Mutating a minibinder against a MobF family relaxase

The target is a MobF family relaxase from Alphaproteobacteria, possibly a single domain of it.

Target sequence: MVASVSALTSSAQASSYYEADDYYADGGLSPSEWQGAGAEALSLSGEVDRDKFRDLLDGKIAGEQLGTFRDGQLEHRPGWDVTLSAPKSVSIMAEVAGDRRLIAAHGKAVKTAMTHVERHMAATRIRDGGTVGREATGNLVIASFQHGTSRAQDPQLHTHNVIMNATRSEDGAWRSLEPRNAIGNDRAGRDQGRHTVSTRRYATA

Starting binder sequence: NLRFIIRLGFGYFQALFRLVQPELRAMIAGAKDGDKKEILKRLLEELDEEYEEMTEEFEEALREAEDEDDDDDDD

Computed backbone of the complex, before any changes:
């Protein structure tokens, strides 16, 4: 399992989950970081602030509120978790060697991969004269959280890249991402086995 | 979609191994002769083997995902 994608359903549970204990955080490295051109547009950098993270997942961005209210409930998909995991050999080596260069290599590989996600996923729908078009925006707001262990406490160097359901259009407005984006596949793959990874790990708590 | 997730994982994996291999070689070159250096050499061999195996798995997964999409579209 090198890559997985899950849709997020609760900003509160996501906030608590991604602040869980991290194997490498005790070494003085920040376990979290803002990424993406959308984060830059919001002047977000460095460690991920919990309140800002939750606000963005709730669609509160740049003084606007994305989504709609229905029966007093916000209807806004918070975002997606794209998890990239190092092979077990690299995870064990990073732990055993105590050498941060392997952890840095993982981080750089993650950033490279997420740059490609930003290029392919960042789009929104716009209505122009009664037709629905697609605008490729090229920006995402990403919160990355690096962990060193699995839930079973085995060495597993991995990064959760939480993509907010928000992107900035050329006109300066923030909009929800195109619902049929490449990352938003909620279906379990028809080839349930070693070939497909599409899970809803955070559907409920 | 499935092909995008597989390509994302493969791209990350390739980038990771290209970065890790030179770091391990530098660690080996800097290590004193002895058991630690030999352990690092064995780990590099294991990583190279794992890279080859994972590459084959990703390529097979991509072929299977593409073949299924083509079959679904060719009714």
């Amino acid at each position: 399992m090198v890559a997985s994608v899950s849709a997020l359903t609760s900003s509160a549970q996501a906030s608590s989950y991604y602040e869980a204990d991290d194997y490498y955080a005790d070494g003085g490295l920040s376990p979290s970081e803002w990424q993406g051109a959308g984060a830059e547009a919001l002047s977000l950098s460095g460690e991920v602030d919990r309140d800002k993270f939750r606000d963005l997942l709730d669609g509160k961005i740049a003084g606007e509120q994305l989504g709609t209210f229905r029966d007093g409930q916000l209807e806004h998909r918070p975002g997606w978790d794209v998890t990239l995991s190092a092979p077990k050999s690299v995870s064990i080596m990073a732990e055993v060697a105590g050498d941060r260069r392997l952890i840095a290599a993982h981080g750089k590989a993650v950033k490279t991969a997420m740059t490609h996600v930003e290029r392919h996923m960042a789009a929104t729908r716009i209505r122009d004269g009664g037709t629905v078009g697609r605008e490729a925006t090229g920006n995402l707001v990403i919160a990355s959280f690096q962990h060193g262990t699995s839930r079973a406490q085995d060495p597993q160097l991995h990064t959760h890249n939480v993509i907010m359901n928000a992107t900035r259009s050329e006109d300066g407005a923030w909009r929800s991402l195109e619902p049929r984006n490449a990352i938003g596949n909620d279906r379990a793959g028809r080839d349930q086995g070693r070939h497909t990874v599409s899970t809803r790990r955070y559907a409920t708590a | 979609n499935l092909r995008f997730i597989i390509r994302l994982g493969f791209g990350y994996f390739q980038a990771l191994f290209r970065l890790v291999q030179p770091e391990l070689r530098a660690m080996i070159a800097g290590a004193k002769d002895g058991d630690k250096k030999e352990i690092l050499k064995r780990l590099l061999e294991e990583l190279d083997e794992e890279y080859e195996e994972m590459t084959e798995e990703f390529e097979e997964a991509l072929r299977e995902a593409e073949d299924e999409d083509d079959d679904d579209d060719d009714d």

Every structure and binding outcome described here is a computational prediction, not a measurement.

Problem 1. Is the binder mutant Phe4→Met/Ile5→Tyr predicted to bind worse than the starting design?

Solution. Yes, worse. Early in the binder's first helix, Phe4 rests against target Val117, Ala182 and Ile183, and Ile5 against target Val5. In the mutant the binder shifts: Met4 meets target Met121 instead, while Tyr5 reaches target Ile183 and Val197 and hydrogen-bonds to the Gly184 backbone. The new contacts apparently do not repay the loss of the old. The starting design remains the template, the best design so far, on which the next mutant is built.

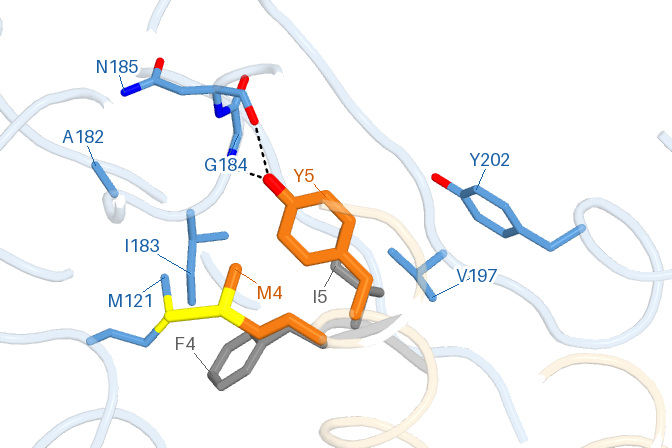
Phe4→Met/Ile5→Tyr, with old side chains in gray, new ones in orange and target residues, including Met121, Ile183 and Val197, in blue. These views use one predicted model apiece and draw its polar contacts as dashes; the text goes by what most predictions agree on, which may be fewer bonds.

Problem 2. Would Tyr12→His/Glu50→Tyr be worth keeping?

Solution. No, predicted binding declines sharply. Binder Tyr12, in the first helix, nestles among target residues including Leu84, Ala109 and Val110, and hydrogen-bonds to target His106 and the Ala86 backbone. Glu50, in the second helix, hydrogen-bonds to target Ser89. The mutant cannot be placed reliably on the target. Histidine may be too short to replace tyrosine, but either mutation could be responsible.

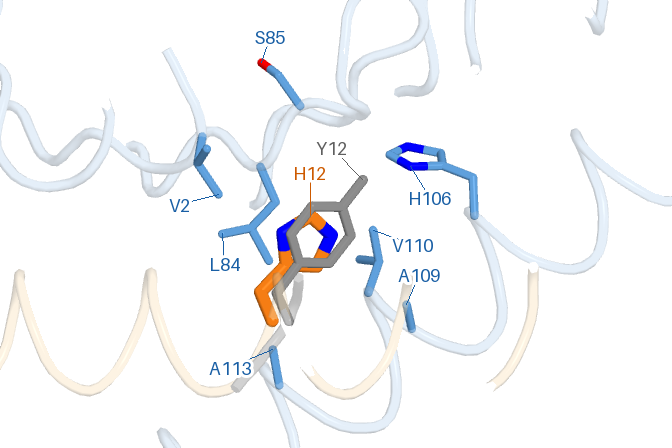
Tyr12→His beside target Leu84, His106 and Val110.

Problem 3. Tyr12→Trp/Phe13→His would impair recognition of the target. True?

Solution. True, modelled recognition is greatly impaired. Trp12 occupies much the same site and hydrogen-bonds to the backbone of target Val2 and Ser85, but the bonds to Ala86 and His106 disappear and the binder moves. His13 gives up the contact of Phe13 with target Pro87. The bulkier ring at 12 and the more polar one at 13 may both contribute.

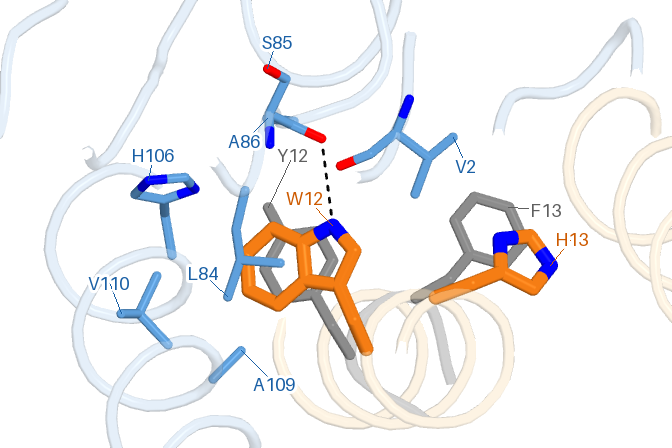
Tyr12→Trp/Phe13→His with target Val2, Ser85, Ala86 and His106.

Problem 4. Could you say whether Ala15→Glu/Val20→Met is a favourable change?

Solution. Yes, it is predicted to be favourable. In the first helix, Glu15 keeps alanine's contact with target Ala109 and extends to Thr112, while Met20 touches target Val90 and Leu102 as valine does. The binder also resettles, bringing its Glu57 against target Thr199 and drawing its Leu16 away from target Pro87 and Ala109. Longer side chains may help, though neither mutation can be credited alone. This mutant becomes the template.

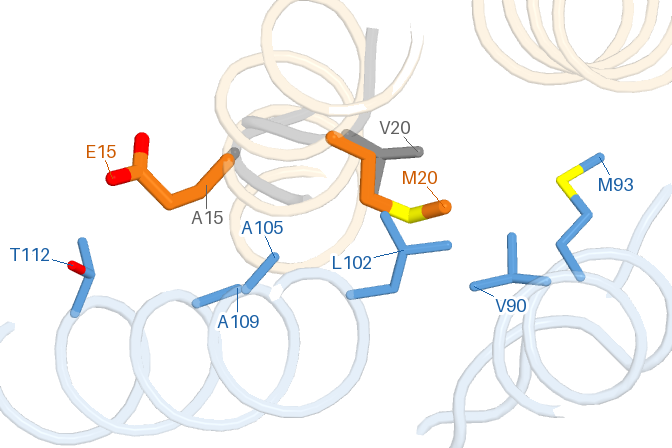
Ala15→Glu/Val20→Met with target Val90, Leu102, Ala109 and Thr112.

Problem 5. Could Leu43→Met weaken the interaction?

Solution. Unlikely; it is expected to strengthen it. Leu43, in the second helix, touches only target Met93, whereas Met43 also reaches Val96 and Ala97. The longer, flexible side chain probably covers this nonpolar patch more fully. Met43 joins the template.

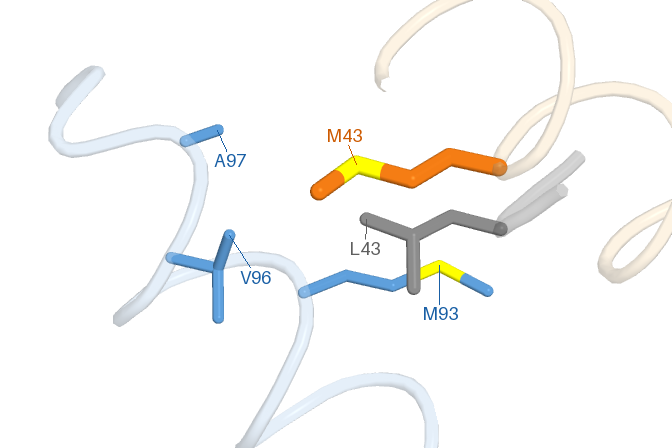
Leu43→Met beside target Met93, Val96 and Ala97.

Problem 6. Is the Leu19→Asp mutant worse at binding than the template?

Solution. Yes, it is predicted to be worse. Leu19, in the first helix, lies across target Ala105, Lys108 and Ala109. Asp19 forms a salt bridge with that lysine but leaves both alanines. The charge pair seems to be worth less than the nonpolar cover it replaces, and Leu19 stays.

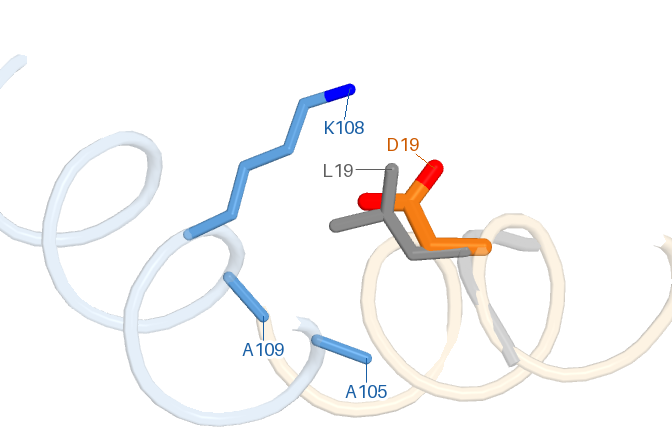
Leu19→Asp beside target Ala105, Lys108 and Ala109.

Problem 7. If Leu2→Arg/Leu19→Asp were adopted, would it be worth keeping?

Solution. No, computed binding declines. Near the binder's amino terminus, Leu2 only grazes target Val197, and Arg2 finds no lasting partner. Asp19 again trades the target alanines for a salt bridge with Lys108, which is probably enough to explain the decline.

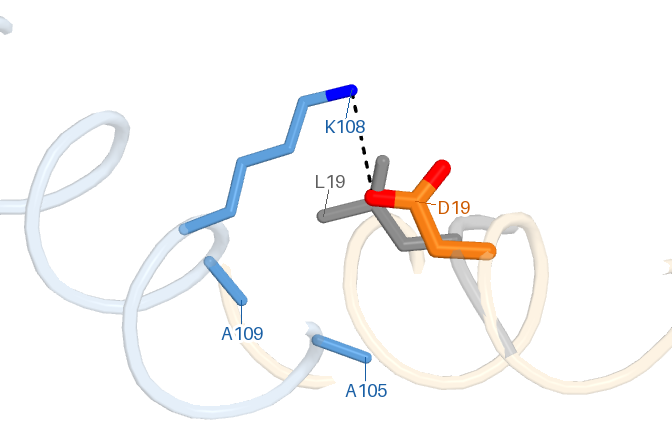
The Leu19→Asp mutation of this pair, with target Ala105, Lys108 and Ala109.

Problem 8. True or false: Tyr12→Lys/Met20→Phe would impair recognition.

Solution. True, predicted recognition suffers severely. No dependable binding arrangement emerges, so the new contacts are unknown. Lysine would put a charge in the largely nonpolar site of binder Tyr12, a plausible cause, although Phe20 might also crowd target Val90 and Leu102.

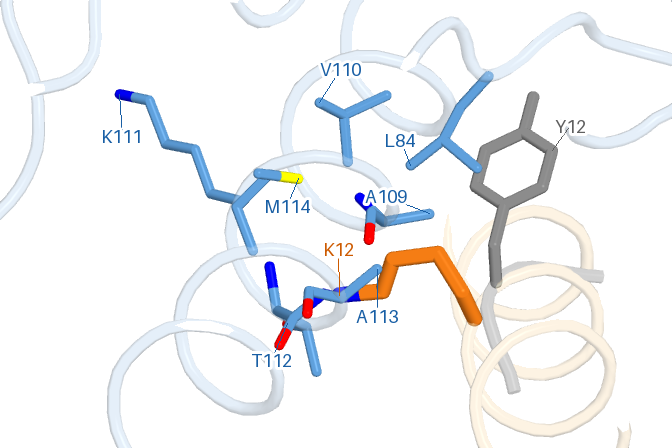
Tyr12→Lys laid onto the template's pose, near target Leu84, Ala109, Val110 and Ala113.

Problem 9. Is Phe4→Ile/Met20→Lys favourable for binding?

Solution. No, it is predicted to be highly unfavourable. In the template, Phe4 touches target Val117, Met121 and Ala182, and Met20 touches target Val90 and Leu102. The mutant has no trustworthy placement. A charge against the Val90 and Leu102 patch could be costly, as could losing the aromatic ring at binder position 4.

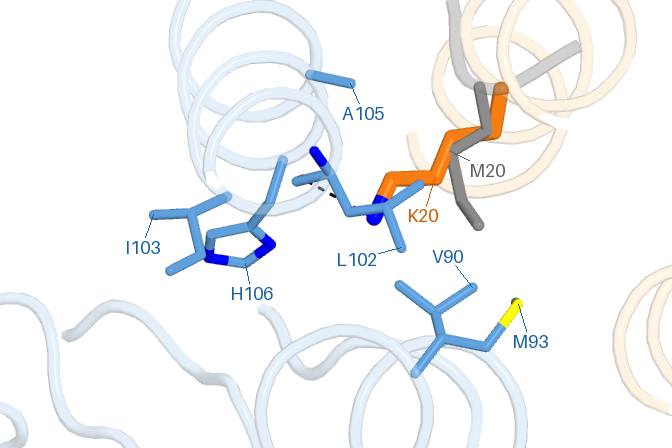
Met20→Lys with target Val90, Met93 and Leu102.

Problem 10. Could Tyr12→Ile/Glu50→Ile weaken the interaction?

Solution. Yes, the modelled interaction is far weaker. Where this mutant would sit is uncertain. Isoleucine side chains cannot reproduce the hydrogen bonds of Tyr12 with target Ala86 and His106, or those of Glu50 with target Ser89 and Tyr202. Nonpolar character alone seems insufficient at one or both positions.

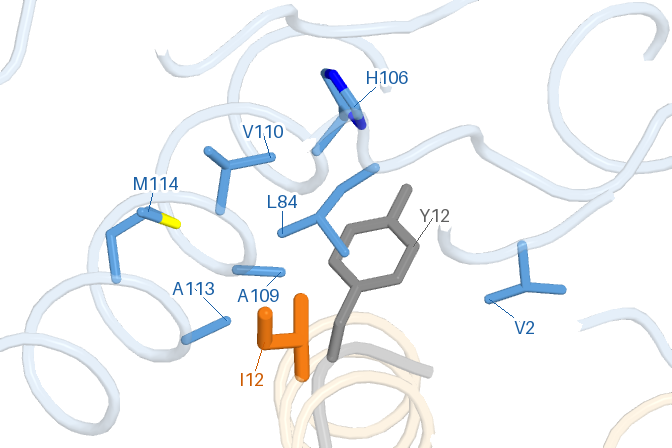
Tyr12→Ile laid onto the template's pose, near target Leu84, His106 and Val110.

Problem 11. Does the Lys36→Arg/Met54→Asp mutant bind worse than the template?

Solution. No, they are predicted to be comparable. In the second helix, Lys36 only brushes target Ala97, while Arg36 hydrogen-bonds to its backbone. Asp54 loses methionine's contact with target Pro87 but gains contact with Thr199, a salt bridge to Arg201 and a hydrogen bond to Tyr202. Gains and losses may cancel, and the template is unchanged.

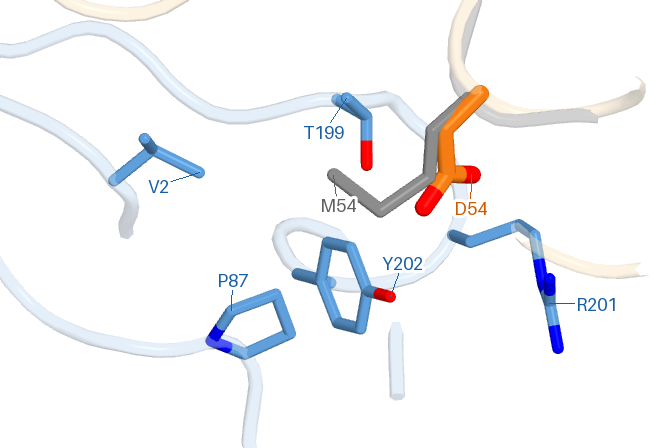
Met54→Asp with target Pro87, Thr199, Arg201 and Tyr202.

Problem 12. Would Asn1→Ser be worth adopting?

Solution. Not especially; predicted binding barely changes. At the binder's tip, the hydrogen bond from Asn1 to the backbone of target Asn185 gives way to one between the backbones of Ser1 and target Ala182. This looks like an even exchange, and Asn1 stays.

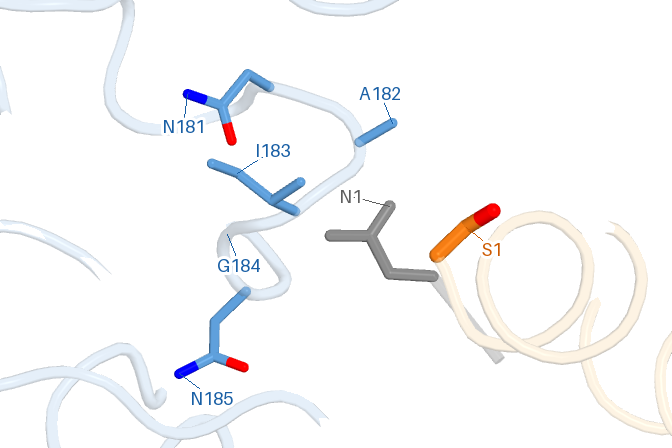
Asn1→Ser near target Ala182 and Asn185.

Problem 13. Leu16→His/Glu57→Arg would impair recognition. True?

Solution. True, computed recognition is impaired. Leu16, in the first helix, sits among target Ala86, Val90, Ala105 and His106; the more polar His16 leaves the first two and picks up Ala109. Neighbouring binder Phe17 also loses target Pro87 and Val90. In the second helix, Arg57 forfeits the hydrogen bond of Glu57 to target Thr199 and its salt bridge with Arg201, which may now repel it. Either mutation could do the harm.

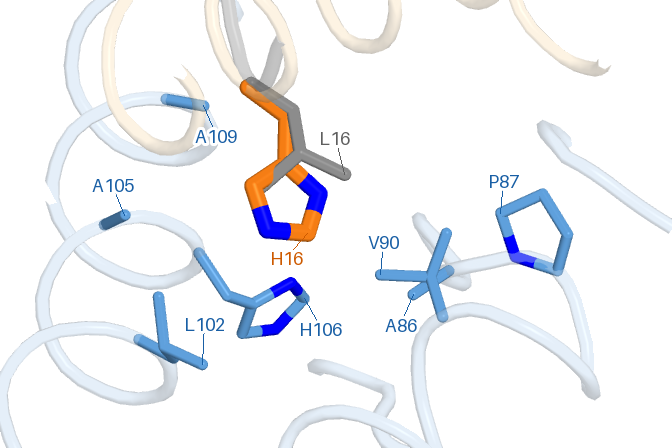
Leu16→His with target Ala86, Val90, Ala105 and His106.

Problem 14. Would you call Gly30→Glu/Lys36→Arg a favourable change?

Solution. Yes, the prediction is favourable. Gly30, late in the first helix, has no stable partner, whereas Glu30 forms a salt bridge with target Arg101. Arg36 again hydrogen-bonds to the backbone of target Ala97. Arg36 brings no net gain alongside Asp54, which hints that Glu30 matters, but neither is tested alone. Both enter the template.

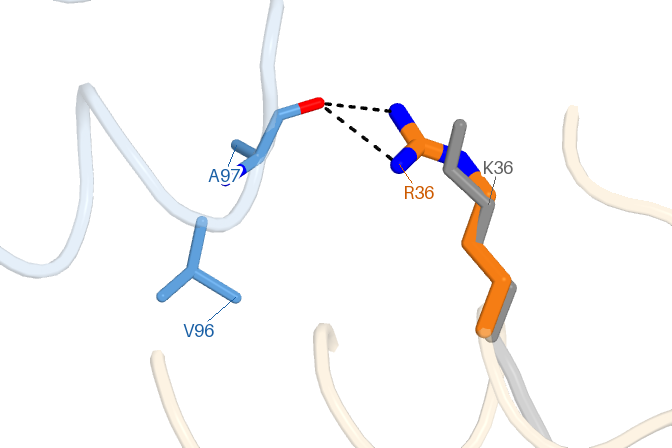
Lys36→Arg beside target Val96 and Ala97.

Problem 15. Could Leu16→Val/Phe17→Tyr weaken the interaction?

Solution. Yes, it is expected to weaken it. Leu16 reaches target Ala86, Ala105 and His106, while the shorter Val16 meets only Ala109. Tyr17 fails to keep the contact of Phe17 with target Val90. The middle of the first helix probably fits less snugly.

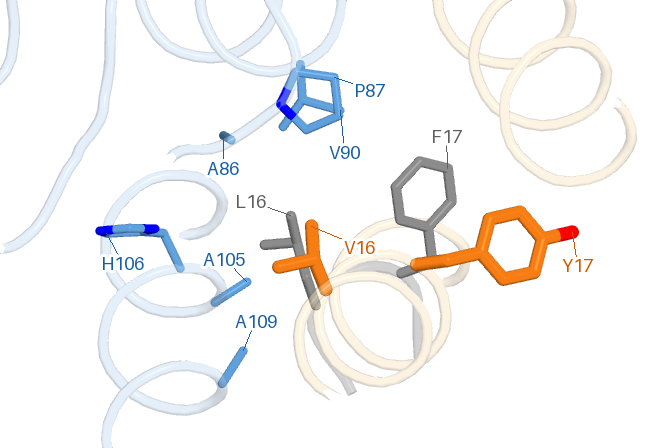
Leu16→Val/Phe17→Tyr with target Ala86, Val90, His106 and Ala109.

Problem 16. Is the Gly9→Ala/Met20→Ala mutant worse at binding than the template?

Solution. No, their predicted binding is comparable. Ala20 loses target Val90 and only skims Leu102 and Ala105. Ala9, also in the first helix, replaces glycine's faint touch on target Ala3 with packing against Val2. That gain may compensate, or position 20 may not need a large side chain. Neither mutation is kept.

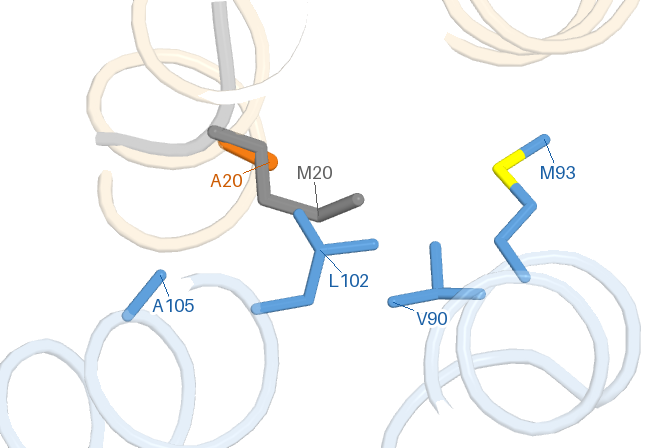
Met20→Ala with target Val90, Leu102 and Ala105.

Problem 17. If Leu8→Lys were adopted, would it be worth keeping?

Solution. No, modelled binding declines. Leu8, in the first helix, lies against target Leu84, Ala113 and Val117. Lys8 retains only Val117 of these and hydrogen-bonds to target His120. As at binder position 19, a polar contact appears a poor substitute for leucine's packing.

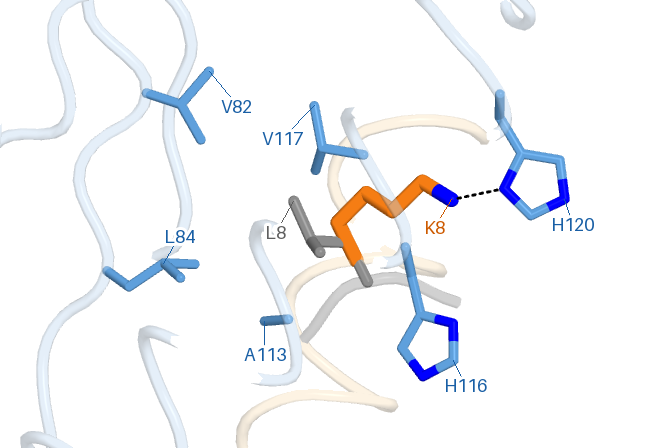
Leu8→Lys with target Leu84, Ala113, Val117 and His120.

Problem 18. True or false: Lys41→Glu/Glu45→Ser would impair recognition.

Solution. False; predicted recognition stays steady. These second-helix positions make no persistent contact with the target before or after mutation, which probably explains why changing their charges matters little. The template stays.

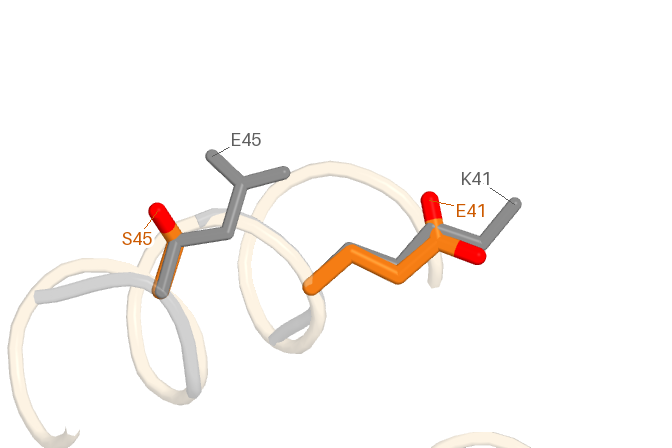
Lys41→Glu/Glu45→Ser, with no target residue close enough to draw.

The best design overall is the mutant from Problem 14. It carries Ala15→Glu/Val20→Met/Gly30→Glu/Lys36→Arg/Leu43→Met, has a confidently modelled interface and is predicted to bind far better than the starting design.

Final binder sequence: NLRFIIRLGFGYFQELFRLMQPELRAMIAEAKDGDRKEILKRMLEELDEEYEEMTEEFEEALREAEDEDDDDDDD

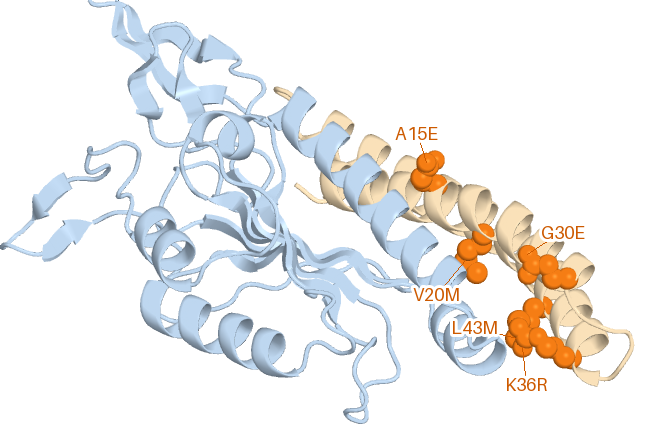
The final complex, with the target in pale blue, the binder in pale orange and side chains that differ from the start as orange spheres.

For this target, the predictions favour a largely nonpolar face on the binder's first helix, built from Phe4, Leu8, Leu16 and Leu19 around Tyr12. The tyrosine combines ring packing with hydrogen bonds to target Ala86 and His106, and every mutant lacking it fares far worse, though each carries a second mutation. Binder position 20 accommodates nonpolar side chains from alanine to methionine. In the second helix, methionine is preferred to leucine at 43, against target Met93, Val96 and Ala97.

Around this core, the predictions favour Glu15 near target Thr112, introduced together with Met20, and the pairing of Glu30 and Arg36, which reach target Arg101 and the Ala97 backbone. These add contacts without giving up packing at their own positions. The clearest change to avoid is trading leucine for a charged residue at binder position 8 or 19, even when a hydrogen bond or salt bridge results. Paired mutations also argue against replacing Tyr12 or Phe4, making position 16 shorter or polar, and putting lysine at 20.